# Mutating a minibinder against a bacterial cyclic nucleotide-binding protein

The target is a bacterial cyclic nucleotide-binding domain-containing protein.

Target sequence: MVTINDLKKILILRDFTNPMLEELQPLVQSRECNEREIIFNENDPAELFYMLKRGKILLEVEISPRVMMSLGSIKYGNSFGWSALSAADRTHKSNALCTEPSEIFFVPGAEFMQILDRHPEGYKVMKNIFTIFKRRLERRTVQLINVIRNYPEMKELVEE

Starting minibinder sequence: SDARDAARDAILEELDRYEEDGDEVDYDSVFILGLDIEEDEDGESVAIDFGVPMDGMFKTGEVDIPAELADELDDLDDISERVKSEARERIR

Predicted starting complex, target first:
């Protein structure tokens, strides 16, 4: 069983109260992953929400057979597999793979969201989630602009 | 500076891994896509996004350097030019 102290090291959980952590703890499982091990692929059903205890996870998308785009690396203490928290269209939007030996925590996304729904502090957790996504959107927007400026030929690789 | 050299070395190491995995990397065509400050359990790091064209393909990636170097990273073109310069030197 994952400990409460382990959960407190996960950044999105630092706004969880002790009652919320006690509800979450029995739902969380842990496993080890080897370098290059794939956790999920793009378009897989998104049932599990993930939190990285140790190691590094790469998120990437194949835009076309000739274009592979990184959506970033997940550092320990951070979370991934966010589509599992959605009410609808629960499919993963990227591949997730370990780039080094890793330990991951995981929980059913629906159960995670029920904890947030049952506690008034869940609003603060959702505000932090929104901040994460806003930053991700901004980062990808900059990336897109710089690809267009530095490599306009990329559209030919995508259009095929 | 130490920050720009650290960024160069991190990107070269990642490009070398791509070549070890069988990709034909064009080191002379690398460019920087942006920077972001990220937090992990130990603190902050600087994430550097880069793009690299290959023969008929394109890939983006990310490297990280220590956050204490962040104040020295103000010229993204300089980072990419350091990568290209070191790669050219290795061919000679």
């Amino acid at each position: 069983m994952v400990t409460i102290n382990d959960l407190k090291k996960i950044l999105i959980l630092r706004d969880f109260t002790n009652p919320m952590l006690e509800e979450l703890q029995p739902l969380v499982q842990s496993r080890e992953c080897n370098e290059r091990e794939i956790i999920f692929n793009e378009n897989d059903p998104a049932e599990l929400f993930y939190m990285l205890k140790r190691g590094k996870i790469l998120l990437e998308v194949e835009i076309s057979p000739r274009v592979m785009m990184s959506l970033g690396s997940i550092k320990y203490g951070n979370s991934f597999g966010w589509s599992a928290l959605s009410a609808a269209d629960r499919t993963h939007k990227s591949n997730a793979l370990c780039t080094e030996p890793s330990e991951i925590f995981f929980v059913p996304g629906a159960e995670f969201m029920q904890i947030l729904d049952r506690h008034p502090e869940g609003y603060k957790v959702m505000k932090n989630i929104f901040t994460i996504f806003k930053r991700r959107l901004e980062r990808r927007t900059v990336q897109l602009i710089n690809v267009i400026r530095n490599y306009p030929e990329m559209k030919e690789l995508v259009e095929e | 500076s130490d920050a720009r050299d650290a960024a160069r070395d991190a990107i070269l190491e990642e490009l070398d891994r791509y070549e070890e995995d069988g990709d034909e990397v064009d080191y002379d065509s690398v460019f920087i896509l942006g920077l972001d400050i990220e937090e992990d359990e130990d603190g902050e790091s600087v994430a550097i996004d880069f793009g690299v064209p290959m023969d008929g393909m394109f890939k983006t990636g990310e490297v990280d350097i220590p956050a204490e170097l962040a104040d020295e990273l103000d010229d993204l073109d300089d980072i990419s030019e350091r990568v290209k310069s070191e790669a050219r030197e290795r061919i000679r």

All structures and binding outcomes here come from computational prediction, not measurement.

## K84R

The predicted interaction between the target and the K84R mutant is essentially unaffected. Neither lysine nor arginine makes lasting target contact from this spot in the binder's second helix. The parent sequence stays as it is.

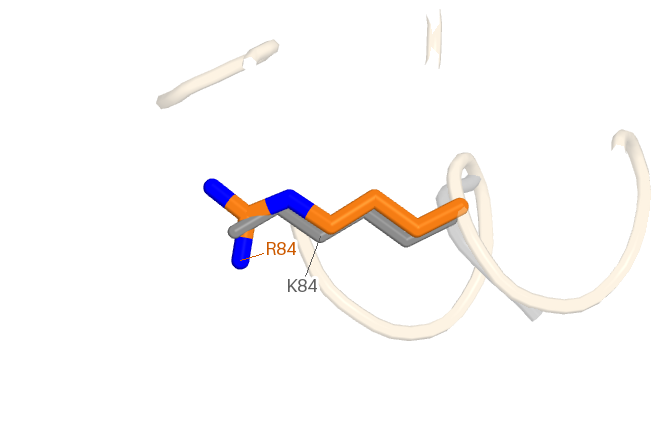
K84R, with no target residue near enough to draw; close-ups show old side chains in gray, new ones in orange and target residues in blue. Dashes in these pictures mark polar contacts in a single prediction; some don't hold up in repeat predictions, and the text doesn't count them.

## E38T

With E38T applied, binding is presumably maintained. Glu38, in the binder's first strand, forms salt bridges with target Lys75 and Arg139. Threonine manages only a hydrogen bond to Lys75, and binder Thr60 loses its bond to target Gln143. This charge appears dispensable, but removing it brings no advantage, so Glu38 stays.

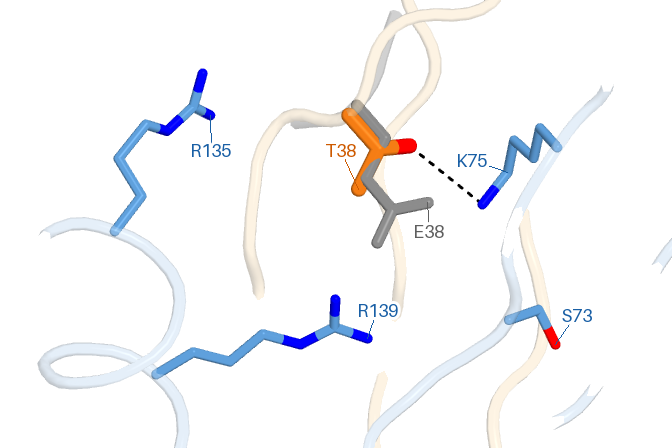
E38T beside target Lys75, Arg135 and Arg139.

## F31M+M57S

Here F31M+M57S raises predicted binding. In the first strand, Met31 rests against target Asn150 and Tyr151, as phenylalanine did. In the third, Ser57 keeps methionine's contact with target Arg66, while neighboring binder Phe58 loses touch with target Val147. These contacts do not explain the gain. Both mutations enter the parent sequence.

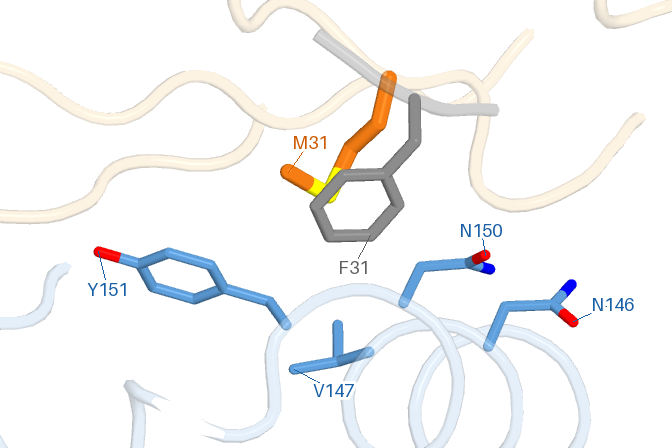
F31M near target Asn150 and Tyr151.

## K59R+T60S

The expected effect of K59R+T60S on affinity is beneficial. In the third strand, Arg59 only grazes target Met68, which lysine lay against. Ser60 preserves threonine's backbone pairing with Met68, contact with target Met69 and hydrogen bond to the backbone of target Ser70, but drops the bond to target Gln143. A small hydroxyl side chain seems sufficient here, though the source of the gain is unclear. Both mutations are carried forward.

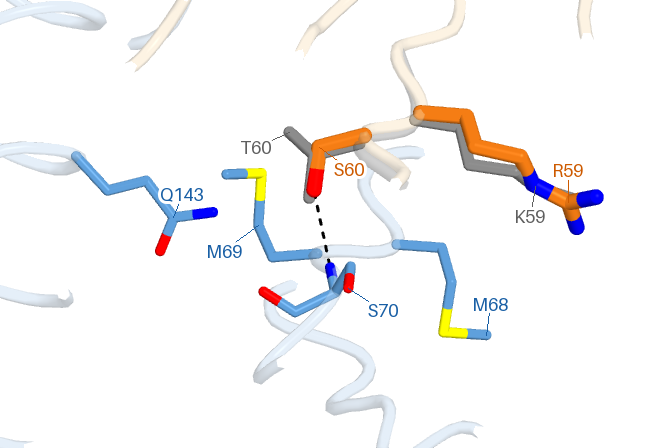
K59R+T60S with target Met68, Met69, Ser70 and Gln143.

## D21H+R59K+E62M

Swapped into the parent sequence, D21H+R59K+E62M greatly impairs predicted binding. In the binder's first helix, His21 replaces a salt bridge to target Arg36 with a hydrogen bond and packing. Lys59 only brushes target Glu60 and Met68. In the third strand, Met62 still touches target Ser73 but gives up glutamate's bond to that residue's backbone, its contact with target Gly72 and its salt bridges to target Lys75 and Arg139.

Binder Ser45 gains a hydrogen bond to Lys75. The combined loss of polar contacts may outweigh this, but no single mutation can be blamed, and none is kept.

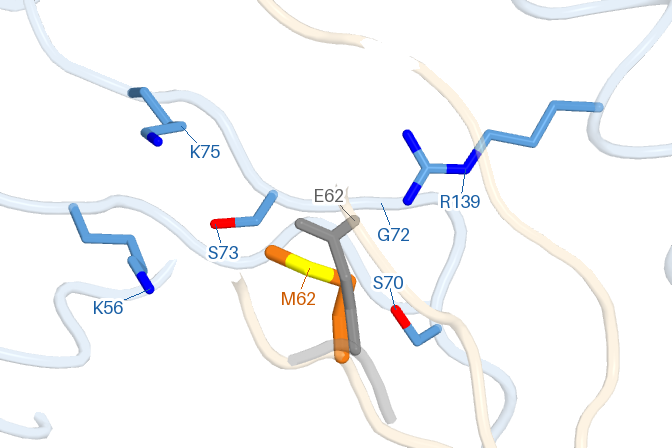
E62M among target Ser73, Lys75 and Arg139.

## E41G

The modelled interaction between the target and the E41G mutant benefits. In the parent sequence, loop residue Glu41 leans against target Lys9 and Tyr76. Glycine gives up that packing and forms a backbone-to-backbone hydrogen bond with Tyr76, a bond also present in the starting design. Its flexibility probably helps the loop settle against the target's main chain. Gly41 is retained.

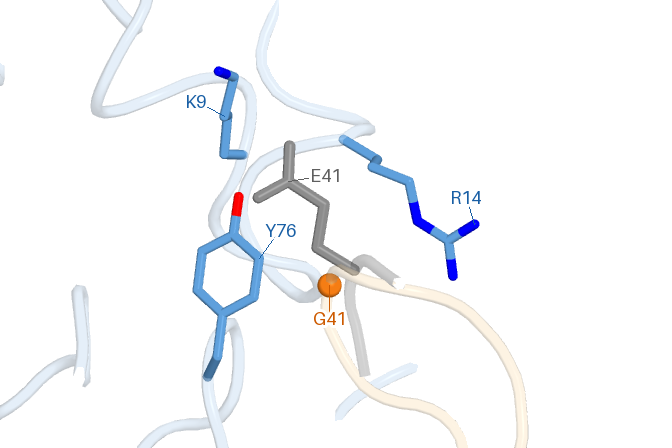
E41G near target Lys9, Arg14 and Tyr76.

## I37E+E62Q

With I37E+E62Q applied, binding is presumably reduced. In the first strand, Glu37 loses isoleucine's backbone hydrogen bond to target Arg135. Gln62 keeps the bond to the backbone of target Ser73, but trades salt bridges with target Lys75 and Arg139 for a hydrogen bond to Lys75.

Nearby salt bridges also move: binder Asp36 switches from Arg135 to Arg139, and binder Glu38 leaves Lys75 and Arg139 for target Arg136. The added acid may be unsettling this strand's alignment. Neither mutation is adopted.

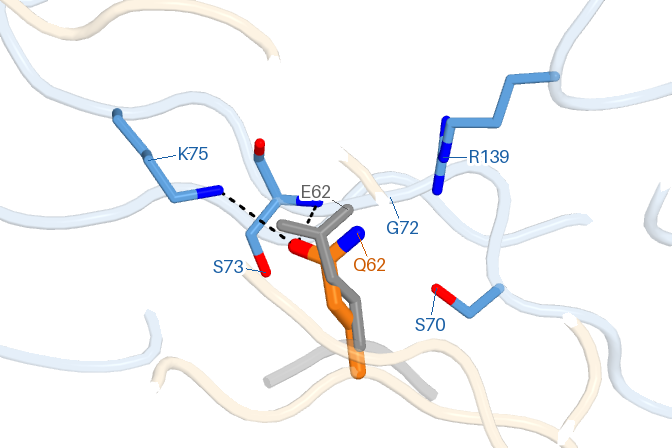
E62Q beside target Ser73, Lys75 and Arg139.

## E39L+R59Y

Here E39L+R59Y sharply lowers predicted binding. In the first strand, Leu39 preserves contact with target Leu11 and a backbone bond to target Asn78, but cannot form glutamate's salt bridge with target Arg14. Binder Arg59 now pairs with target Glu60 in the parent sequence, whereas tyrosine merely skims the surface. Either lost charge pair, or both, could account for the drop. The parent sequence is unchanged.

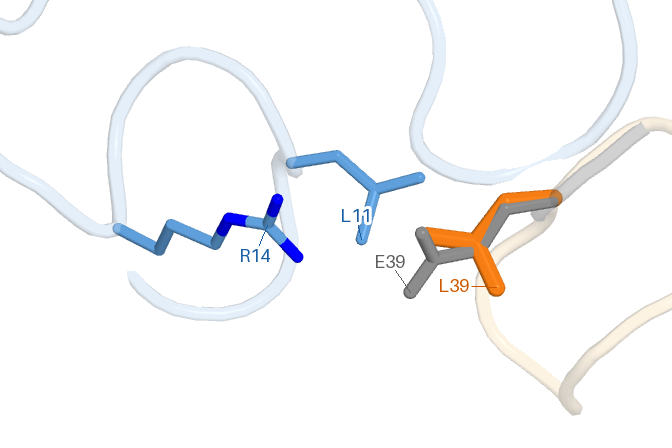
E39L with target Leu11 and Arg14.

## L33N+R59W

The expected effect of L33N+R59W on affinity is strongly detrimental. Leu33, in the first strand, nestles against Gln143, Asn146 and Val147 on a target helix. Asparagine keeps the backbone bond to Asn146 and adds a hydrogen bond to target Asn150, but loses Gln143 and puts a polar group beside nonpolar Val147. Trp59 lies against target Met68 without the salt bridge to target Glu60.

New backbone bonds from binder Ser29 and Met31 to target Tyr151 apparently cannot compensate. Both mutations are discarded.

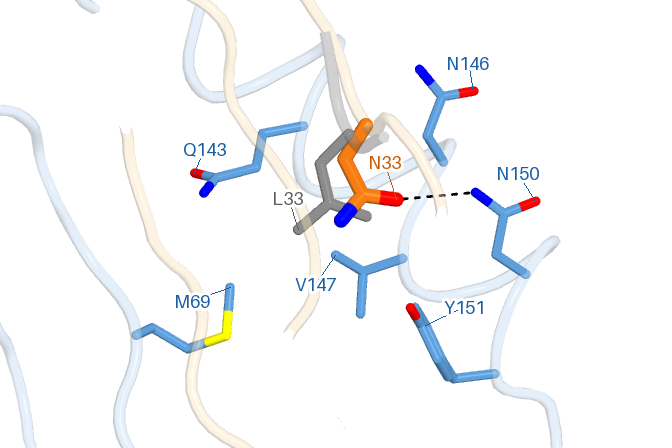
L33N facing target Gln143, Asn146, Val147 and Asn150.

## L33T+S57I+S60T

Introduced into the parent sequence, L33T+S57I+S60T severely impairs modelled binding. The shorter Thr33 still meets target Gln143 and Asn146 but no longer reaches Val147. Ile57 touches target Arg66, as serine did, and Thr60 restores the hydrogen bond to Gln143. Binder Phe58 and Arg59 gain packing with target Val147 and Met68, respectively.

Both mutants that replace Leu33 fare poorly, suggesting that its hydrophobic bulk matters, although neither isolates it. These mutations are dropped.

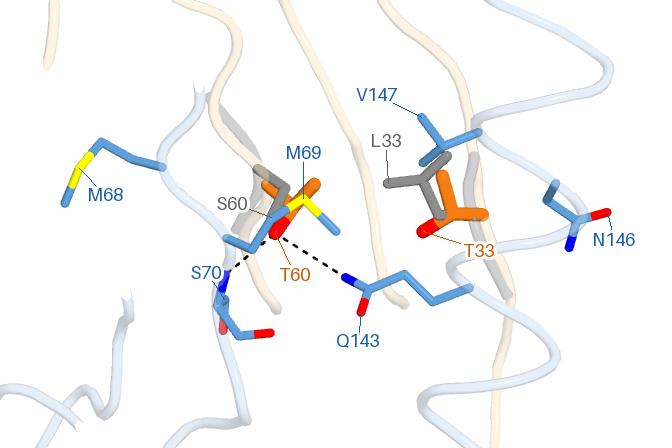
L33T+S60T with target Met69, Gln143, Asn146 and Val147.

## M31A+D40S+I65L

The predicted interaction between the target and the M31A+D40S+I65L mutant benefits. Ala31 stays against target Asn150 and Tyr151, and the backbones of binder Ser29, Ala31 and Gly51 gain hydrogen bonds to Tyr151. Loop residue 40 remains marginal to the interface, and third-strand residue 65 remains outside it.

A smaller side chain at 31 may let the binder's backbone close around the tyrosine, though its contribution is not isolated. All three mutations join the parent sequence.

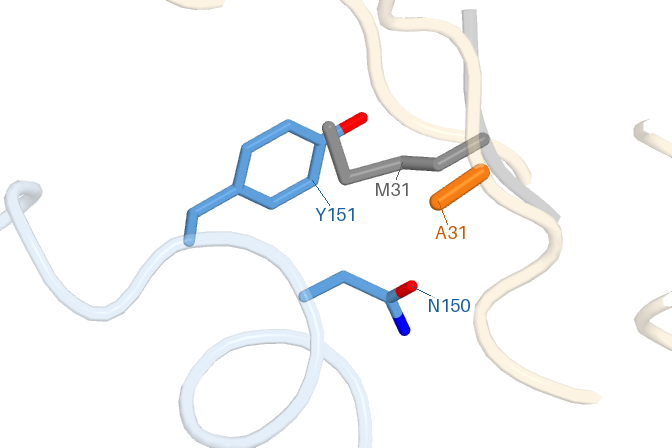
M31A beside target Asn150 and Tyr151.

## D64N+D77E

With D64N+D77E applied, binding is presumably maintained. Third-strand Asn64 loses aspartate's salt bridge with target Lys75, and Glu77, in the second helix, loses one with target Arg149. Such pairs may contribute little when water competes for the charges. The parent sequence keeps both aspartates.

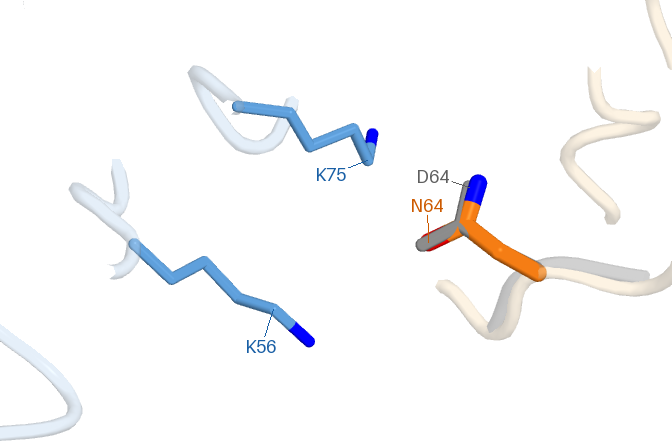
D64N near target Lys56 and Lys75.

## E62T

Here E62T keeps predicted binding steady. Threonine gives up the contacts with target Ser73 and the salt bridges with target Lys75 and Arg139, instead hydrogen-bonding to target Ser70 and touching Gly72. Binder Asp49 shifts from target Arg140 to Gln143.

Position 62 can therefore do without its charge, perhaps because new contacts compensate, so losing that charge is not enough to explain the earlier methionine and glutamine mutants. Glu62 stays.

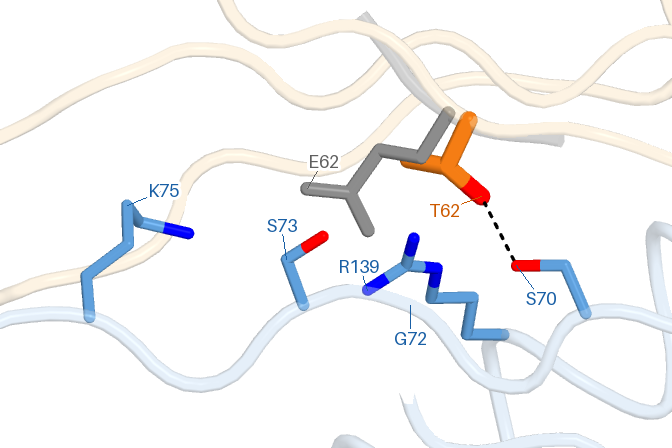
E62T among target Ser70, Gly72, Ser73 and Lys75.

## F58Y+L76V

The expected effect of F58Y+L76V on affinity is detrimental. Binder Phe58 occupies a hydrophobic patch formed by target Val67, Met69, Tyr151 and Met154. Tyrosine preserves the backbone pairing with target Arg66 and Met68 but loses Tyr151 and Met154, and binder Ser29 and Ala31 also release Tyr151. The extra hydroxyl plausibly crowds this site. In the second helix, Val76 loses only a faint contact with target Asn146. Neither mutation is kept.

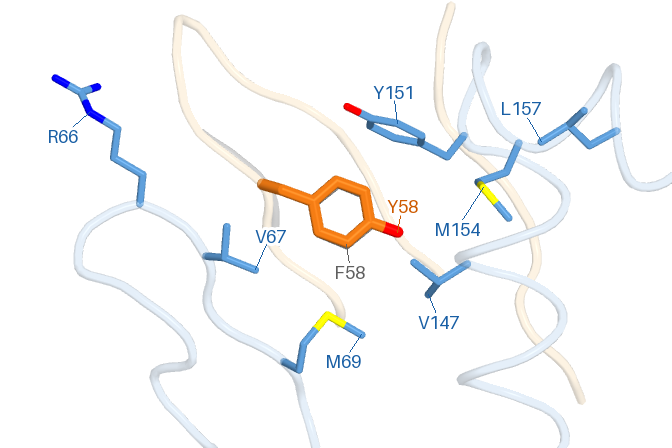
F58Y with target Val67, Met69, Tyr151 and Met154.

## D2E+P53M

Added to the parent sequence, D2E+P53M boosts predicted binding. Residue 2, in the first helix, has no lasting target contact in either form. In the second strand, Met53 keeps proline's contact with target Tyr151 and also reaches target Leu157. This extended hydrophobic packing is the likelier source of the gain. Both mutations are retained.

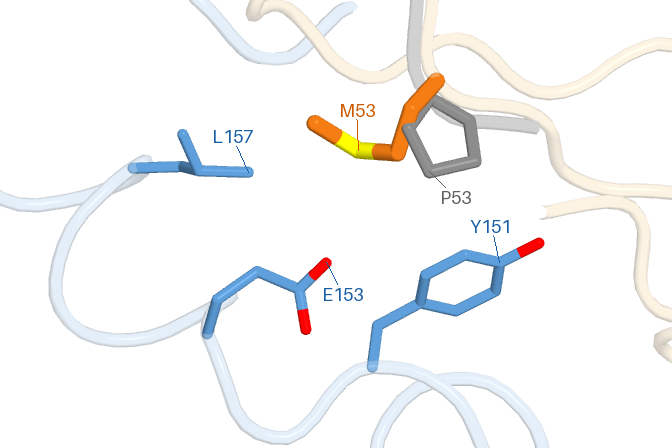
P53M beside target Tyr151 and Leu157.

## What the predictions favor

The best design carries D2E+F31A+D40S+E41G+P53M+M57S+K59R+T60S+I65L. It is predicted to bind far better than the starting design, with a confidently modelled interface.

Final minibinder sequence: SEARDAARDAILEELDRYEEDGDEVDYDSVAILGLDIEESGDGESVAIDFGVMMDGSFRSGEVDLPAELADELDDLDDISERVKSEARERIR

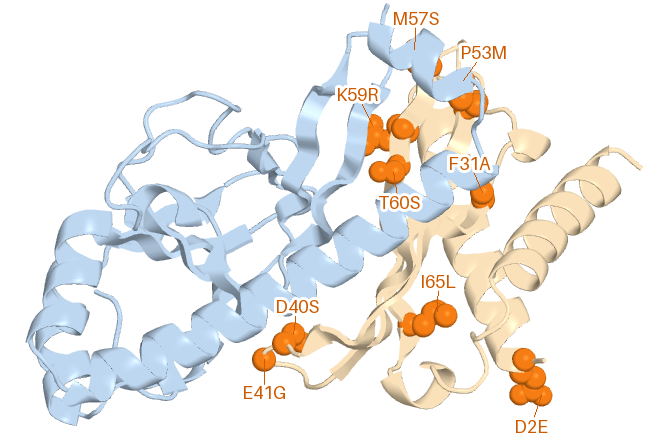
The final complex, with the target in pale blue, the binder in pale orange and side chains that differ from the start as orange spheres.

The predictions favor a binder whose Phe58 and Ser60 pair backbone to backbone with the target strand at Arg66 and Met68. Beside this, they favor hydrophobic side chains: Leu33 against target Val147, Phe58 against Met69, Tyr151 and Met154, and Met53 reaching Leu157. Small residues suit binder positions 31, beside target Tyr151, and 41, beside target Tyr76.

Charges matter unevenly. Binder Arg59 opposite target Glu60, Glu39 opposite Arg14 and Asp21 opposite Arg36 look worth preserving, though they are only ever changed alongside other residues. The acids at binder positions 38, 62 and 64 appear individually replaceable.

The changes to avoid, all inferred from combined mutants, are smaller or polar residues at binder position 33, an acid at 37, a hydroxyl on the ring at 58 and aromatic replacements for Arg59.